Q: The target is the Arm DNA-binding domain-containing protein from Alteromonadales, possibly one domain of a longer chain. Its sequence is: MSLSDNKLRNIKAPYTGKRELADRDGLTARITANAIITFNYRFRWQGKQQRIKIGRYPDIKLADARIKTGEYRQALLDGFDPLLN
The starting minibinder is: MSEEELLRLFREIVERYVRKNRGASPEEVRRELNKMMEEFYEKNPGKVSSVELWRIAYRYYKLWKRARQ

Predicted complex (target, then binder):
Amino acid sequence: MSLSDNKLRNIKAPYTGKRELADRDGLTARITANAIITFNYRFRWQGKQQRIKIGRYPDIKLADARIKTGEYRQALLDGFDPLLN
Amino acid sequence: MSEEELLRLFREIVERYVRKNRGASPEEVRRELNKMMEEFYEKNPGKVSSVELWRIAYRYYKLWKRARQ
């Protein structure tokens, strides 16, 4: 199941739902009780789960978060590792 | 130096490298850019985001790769 603009727009405080919602290709949204929504890119590297913060909704919209996710995914496939170890 | 100034310096270093190495192989350029990111990050601990260095290096790798085609 993926995110949508409608789902994100309707998240209100107090928030009691799942604290992390998945989209596609490793994009996730982490949601606080005060309805602060942060996009992250999650991936596995050398057997460990890693995460890169993309930005906070709505400063970064869902479409832009998906574009950044695609860029990160492609960079990893091309052998560029953002964790520098 | 501020993070913005450090990122500007890193960008200049990376741009110069790819400009001077138009004939290198993709494997060599990828290896060297990854090394440059690691060295710059280690020399500036806590002063610059590793993700931002990575974005810069990969952007120039893509530009270099496209210019070869």
Every structure and every outcome here is a structure prediction model's reading of the interface, not a laboratory measurement. The first candidate carries the mutation Trp54 to His, in the binder's helix 3. What happens?

A: In the starting design, the binder's Trp54 lies against the target's Tyr72, Ala75, Phe80, Asp81 and Pro82, and its side chain hydrogen-bonds to the backbone of Phe80. The His candidate ranks worse, so the starting design remains the working design. The model gives no dependable placement for His54. A likely reason is that His is smaller and more polar than Trp, a poor exchange in a largely nonpolar spot.

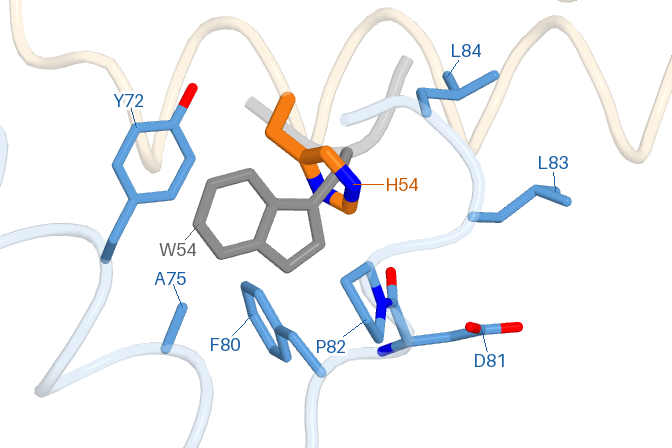
Trp54 to His beside the target's Tyr72, Ala75, Phe80, Asp81 and Pro82, with the old side chain in gray, the new one in orange and the target's residues in blue. Throughout, dashed lines are the polar contacts of just the one model drawn; a bond that most other predictions lack is treated as absent in the text.

Q: Next, Tyr41 to Ile, in helix 2 of the binder?

A: Tyr41 rests on the target's Leu84. With Ile there, the candidate is predicted to diminish binding, and the mutation is dropped. The new contacts can't be read with confidence. Ile is still greasy but smaller and not aromatic, so the loss of the broad ring may be what hurts.

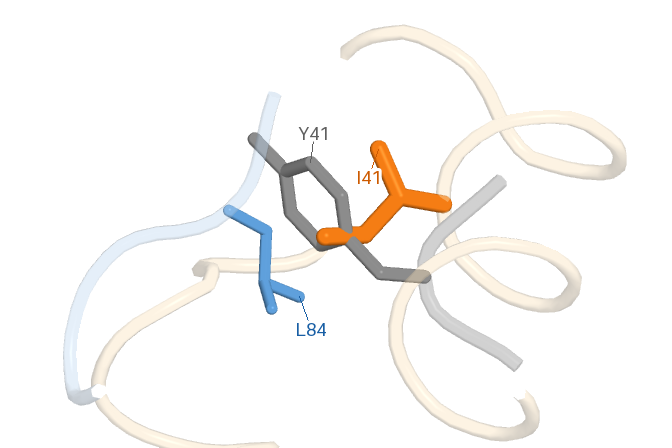
Tyr41 to Ile near the target's Leu84.

Q: And the same residue changed to a polar one, Tyr41 to Gln?

A: The contact at stake is again the one with the target's Leu84. This candidate also ranks lower than the working design, which stays unchanged. Gln41 has no reliable modelled position. Gln lacks the ring too, and its polar amide has little to offer a leucine.

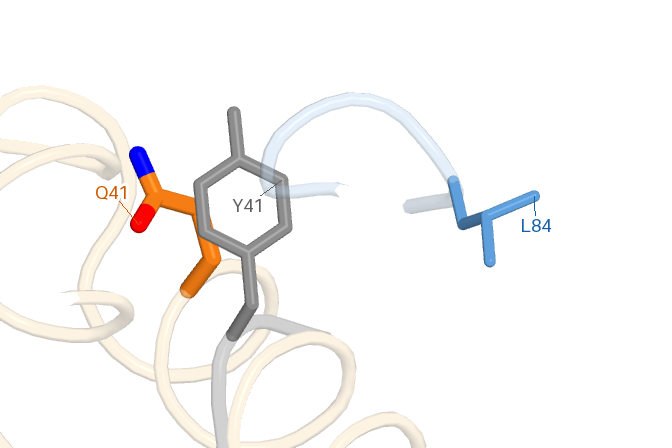
Tyr41 to Gln near the target's Leu84.

Q: Now a charge reversal, Arg30 to Asp, in helix 2?

A: Arg30 sits over the target's Gly79 and Phe80. The candidate is a much poorer predicted binder, and Arg30 is kept. No trustworthy pose comes with it, but the target's Asp78 is next door in sequence to Gly79, so a second negative charge here probably repels.

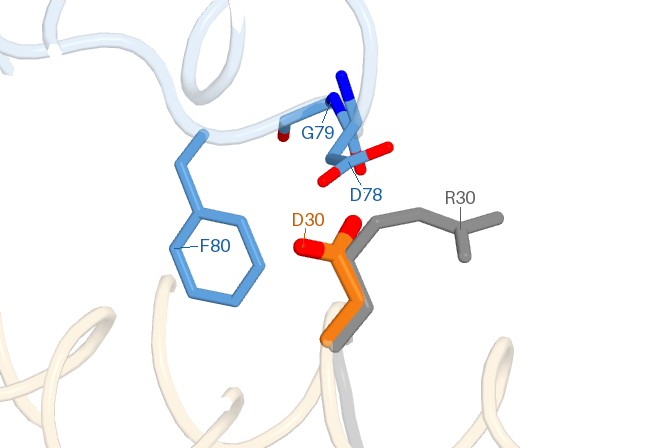
Arg30 to Asp, laid onto the earlier design's pose, near the target's Asp78, Gly79 and Phe80.

Q: The next candidate has three mutations: Arg30 to Phe, Glu38 to Pro and Arg55 to Asp. What were those residues doing?

A: Arg30 covers the target's Gly79 and Phe80, and Glu38 only grazes Leu84. Arg55, in helix 3, hydrogen-bonds to Tyr72 and lies against it, though it is also near the like-charged Lys68. The set is predicted to be deleterious and is not carried forward. The model is unsure of the new interface, and the three effects can't be separated. Proline inside a helix is a plausible contributor, since it tends to disrupt helices.

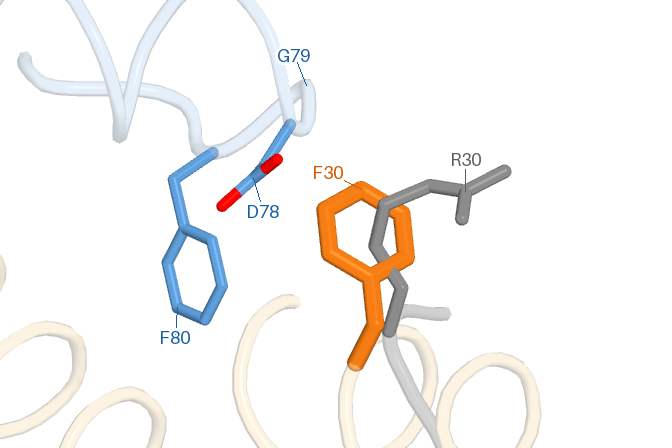
Arg30 to Phe near the target's Asp78, Gly79 and Phe80.

Q: What about a related set: Arg30 to Phe again, with Glu38 to Arg and Arg55 to Lys?

A: The original contacts are the same: Arg30 with Gly79 and Phe80, Glu38 barely reaching Leu84, and Arg55 with Tyr72. This candidate ranks worse as well, and the working design stands. Its contacts are not confidently predicted. Both sets replace Arg30 with an uncharged ring, which may cost something beside Asp78, but neither set isolates that change.

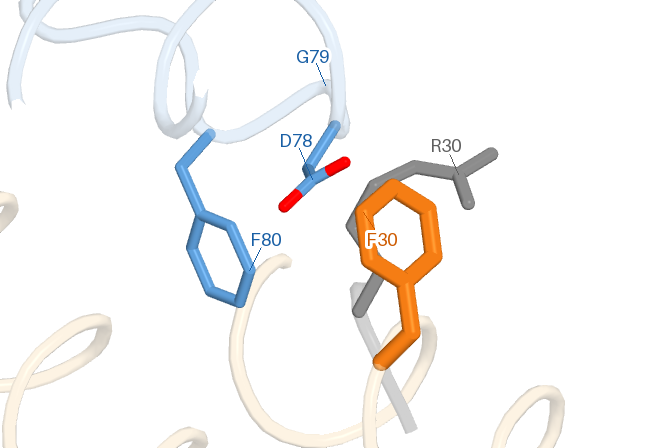
Arg30 to Phe, from the second triple set, near the target's Asp78, Gly79 and Phe80.

Q: Asn34 to Thr, one helical turn on from Arg30?

A: Asn34's side chain hydrogen-bonds to the backbone of the target's Gly79 and also touches Phe80. Changing it to Thr is predicted to diminish binding, so Asn34 stays. Where Thr34 would settle is unclear. Thr is shorter and lacks the amide, so it may not replace that hydrogen bond.

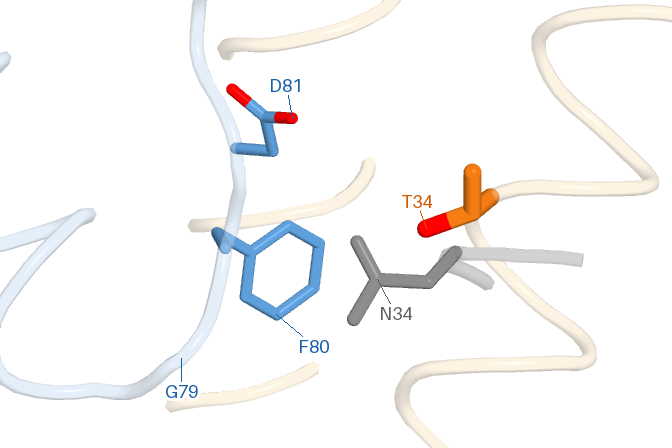
Asn34 to Thr near the target's Gly79, Phe80 and Asp81.

Q: In helix 3, Tyr58 to Phe removes only a hydroxyl. Does that matter?

A: Tyr58 lies along the target's Gln74, Ala75, Asp78 and Phe80, and hydrogen-bonds to Asp78. The Phe candidate is a poorer predicted binder and is set aside. The model doesn't commit to a pose, but Phe keeps the ring and can't make the side-chain hydrogen bond, which points to the polar link with Asp78.

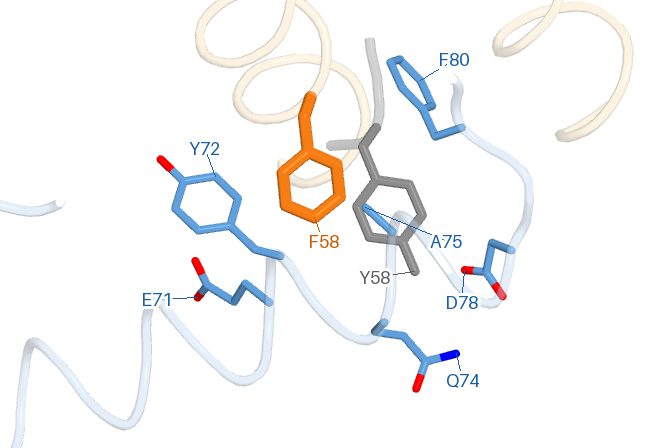
Tyr58 to Phe near the target's Glu71, Tyr72, Gln74, Ala75, Asp78 and Phe80.

Q: Three mutations in helix 2 come next: Asn34 to Asp, Glu38 to Asp and Tyr41 to Arg.

A: Asn34 holds the backbone of Gly79 and touches Phe80, Glu38 hardly meets Leu84, and Tyr41 covers Leu84. Together the changes rank lower, and none is kept. The new arrangement isn't resolved with confidence. Asp34 would bring negative charge near the target's Asp78 and Asp81, and Arg41 would lose the ring, but the blame can't be divided.

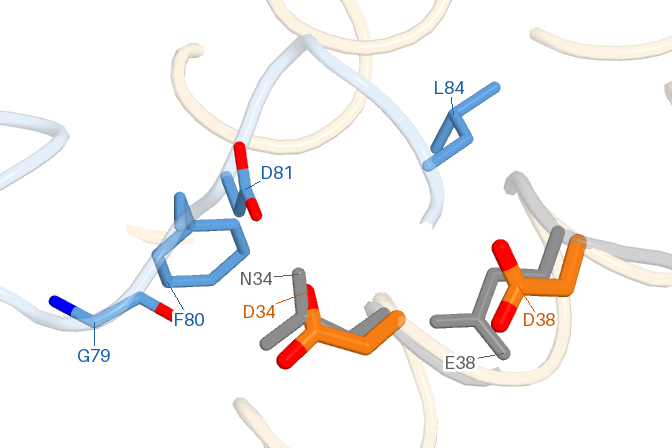
Asn34 to Asp and Glu38 to Asp, laid onto the earlier design's pose, near the target's Gly79, Phe80, Asp81 and Leu84.

Q: Val51 to Ile, in helix 3, adds a single methylene group. How does it fare?

A: Val51 touches the target's Ile52. The Ile candidate is predicted to boost binding and becomes the working design. Ile51 keeps Ile52 and also reaches Pro82. Elsewhere, the binder's Trp54 now meets Leu76 and its Ala57 meets Phe80. The extra bulk probably fills nonpolar space a little better.

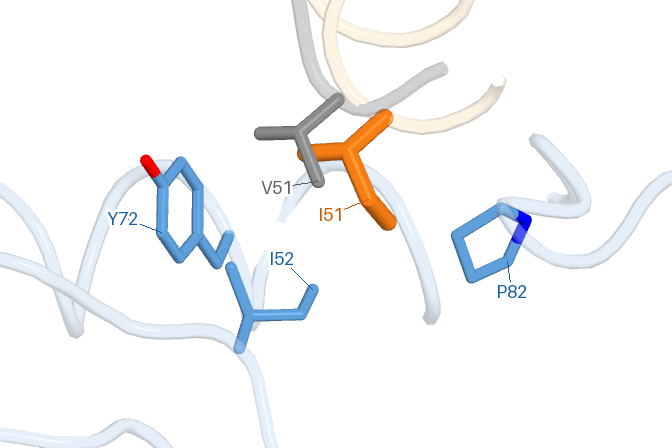
Val51 to Ile near the target's Ile52, Tyr72 and Pro82.

Q: With Ile51 in place, what does Tyr58 to His do?

A: Tyr58 still touches Gln74, Ala75, Asp78 and Phe80 and hydrogen-bonds to Asp78. The candidate ranks far worse, and Tyr58 stays. His58 gets no confident placement, so the contacts don't explain the size of the drop. His is the smaller ring, which may leave this surface less well covered.

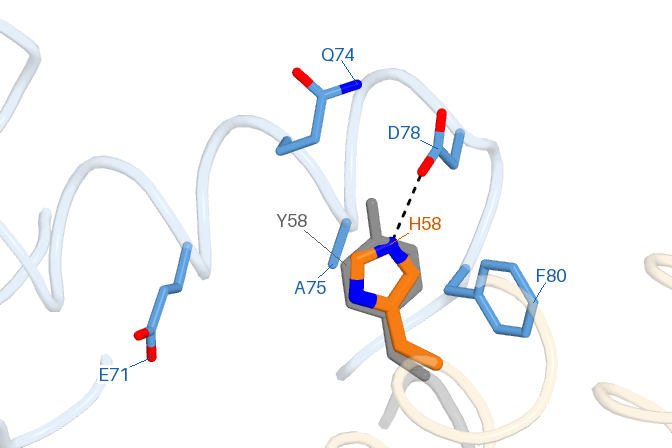
Tyr58 to His near the target's Glu71, Gln74, Ala75, Asp78 and Phe80.

Q: A triple follows: Arg30 to Ser, Ala57 to Tyr and Tyr58 to Asp.

A: In the working design, Arg30 hydrogen-bonds to the backbone of Asp78 and covers Gly79 and Phe80. Ala57 touches Phe80, and Tyr58 has its usual contacts around Asp78. The set is predicted to be strongly deleterious and is rejected. No reliable interface is modelled. Asp58 would face the target's Asp78, like charge against like, though the other two changes may also do harm.

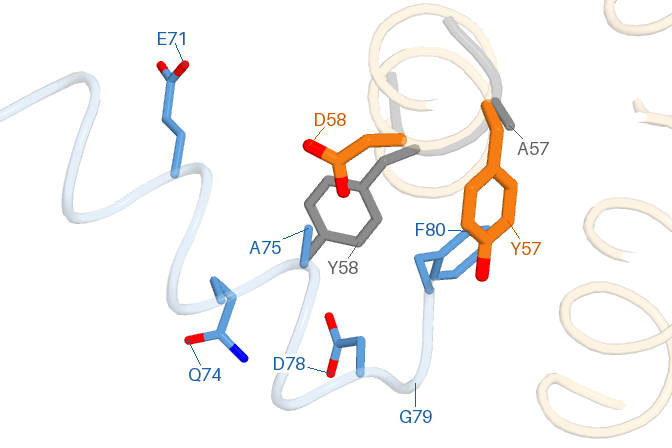
Tyr58 to Asp and Ala57 to Tyr, laid onto the earlier design's pose, near the target's Glu71, Gln74, Ala75, Asp78, Gly79 and Phe80.

Q: Back to position 54, this time Trp54 to Met?

A: Trp54 now spans Ile52, Tyr72, Ala75, Leu76, Phe80, Asp81 and Pro82, with its hydrogen bond to the backbone of Phe80. The Met candidate is a better predicted binder and becomes the working design. Met54 gives up that hydrogen bond and Ile52 but keeps the other neighbors. Around it, the binder's Met37 gains Leu83, Ile51 gains Tyr72, and Glu52 forms a salt bridge with Lys68. Met is nonpolar and flexible, unlike His, and may let the surrounding residues settle closer.

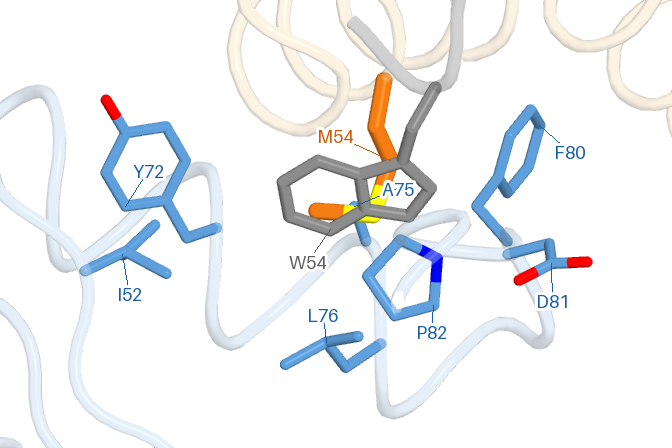
Trp54 to Met near the target's Ile52, Tyr72, Ala75, Leu76, Phe80, Asp81 and Pro82.

Q: Does Tyr58 to His behave any differently beside Met54?

A: Tyr58's contacts are as before, including the hydrogen bond to Asp78. This time the mutation is predicted to be neutral, and the working design keeps Tyr58. His58 reproduces all of Tyr58's contacts, hydrogen bond included. Farther off, Arg55 loses its touch on Lys68, and the binder's Arg59 loses a salt bridge with Glu71. His can supply both a ring and a polar group, which fits an even result here.

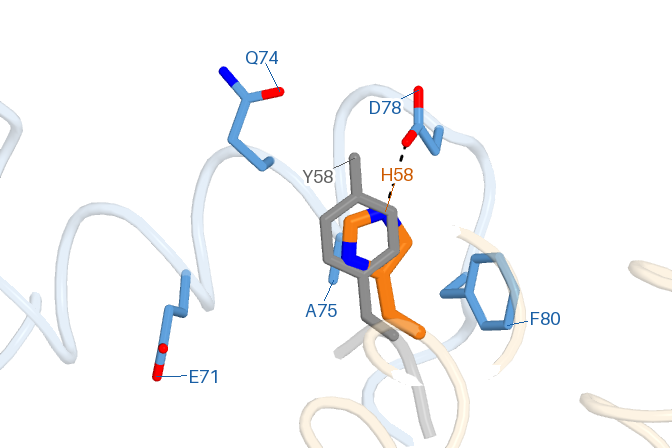
Tyr58 to His, beside Met54, near the target's Glu71, Gln74, Ala75, Asp78 and Phe80.

Q: Now Tyr58 to His joined by Arg55 to Met and Tyr61 to Trp, all in helix 3?

A: Arg55 touches Lys68, Glu71 and Tyr72, with a salt bridge to Glu71. Tyr58 has its contacts around Asp78, and Tyr61 touches Phe80. The trio ranks better and becomes the working design. Met55 lies on Glu71, Tyr72 and Ala75, His58 keeps its contacts, and Trp61 covers Asp78 as well as Phe80. Ile51 regains Pro82, while Asn34 lets go of Phe80 and Glu52 loses its links to Lys68 and Tyr72. Greater nonpolar and aromatic cover is a fair guess at the cause, shared among the three.

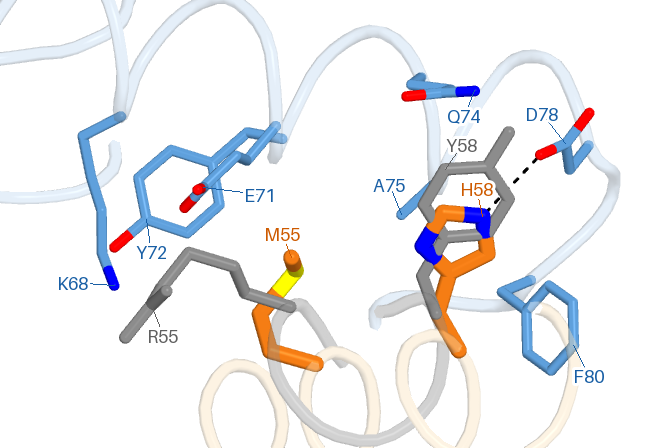
Tyr58 to His and Arg55 to Met near the target's Lys68, Glu71, Tyr72, Gln74, Ala75, Asp78 and Phe80.

Q: Another triple: Glu38 to Gly, Ser50 to Asp and Ala57 to Val.

A: Glu38 now rests on Leu83. Ser50 touches Leu83 too, and its side chain hydrogen-bonds to the backbone of Pro82. Ala57 touches Phe80. The candidate is predicted to diminish binding severely, and the working design is unchanged. Gly38 scarcely meets Leu83, Asp50 loses the hydrogen bond, and Val57 still touches Phe80. Asn34 regains Phe80, but Ile51 loses Pro82, Met54 loses Asp81 and Met55 loses Ala75. Glycine also loosens helices, so several causes are possible.

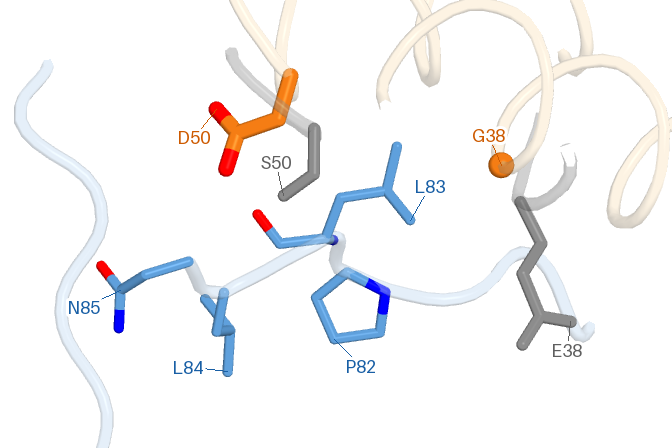
Ser50 to Asp and Glu38 to Gly near the target's Pro82, Leu83, Leu84 and Asn85.

Q: And Leu33 to Ile, Met37 to Val and His58 to Thr together?

A: Leu33 touches Phe80, Met37 touches Leu83, and His58 has its contacts around Asp78 with the hydrogen bond. The set ranks far lower and is discarded. The model can't place it reliably. Thr58 has no ring to spread over that surface, which may matter, but the two helix 2 changes can't be excluded.

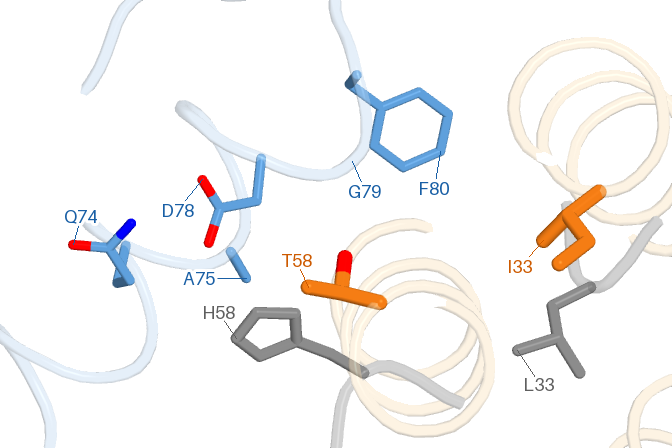
His58 to Thr and Leu33 to Ile near the target's Gln74, Ala75, Asp78, Gly79 and Phe80.

Q: Which design is best overall, and how does it compare with the start?

A: It is the working design with Ile51, Met54, Met55, His58 and Trp61, and it ranks far better than the start in the predictions. Its sequence is: MSEEELLRLFREIVERYVRKNRGASPEEVRRELNKMMEEFYEKNPGKVSSIELMMIAHRYWKLWKRARQ

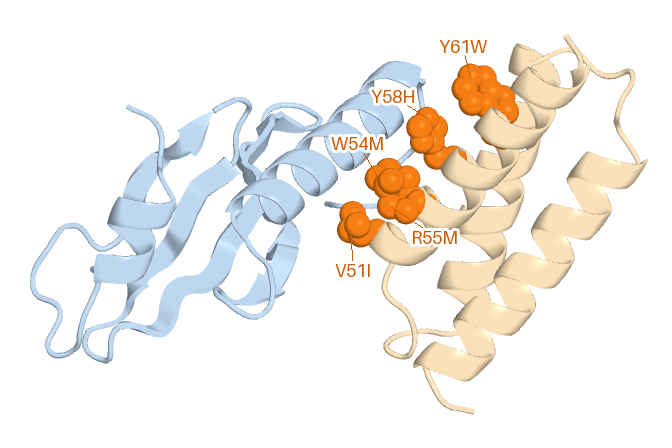
The whole final complex, with the target in pale blue, the binder in pale orange and the side chains that differ from the start as orange spheres.

Q: What, then, does this target want from a binder?

A: The predictions favor a nonpolar helix 3 set against the target's Tyr72, Ala75, Leu76, Phe80 and Pro82. Position 51 favors Ile over Val. Position 54 favors flexible, nonpolar Met over Trp, and His did poorly there. Position 58 seems to need a ring plus a polar group that can reach Asp78: Phe falls short, and Asp and Thr appear only in sets that fail badly. His depends on its surroundings, far worse beside Trp54 but neutral beside Met54. Met55 and Trp61 look helpful, though they were tried only together with His58.

In helix 2, keep Arg30 near Asp78 and Gly79, and avoid Asp there above all. Keep Asn34 for its hydrogen bonds to the target's backbone, and Tyr41 for its ring against the leucines at 83 and 84. Ser50, with its hydrogen bond to the backbone of Pro82, is best left alone, as are Leu33, Met37, Glu38 and Ala57, but changes at these five were tested only in groups, so that advice is tentative. In general, avoid adding negative charge near Asp78 and Asp81, or putting proline or glycine within the helices.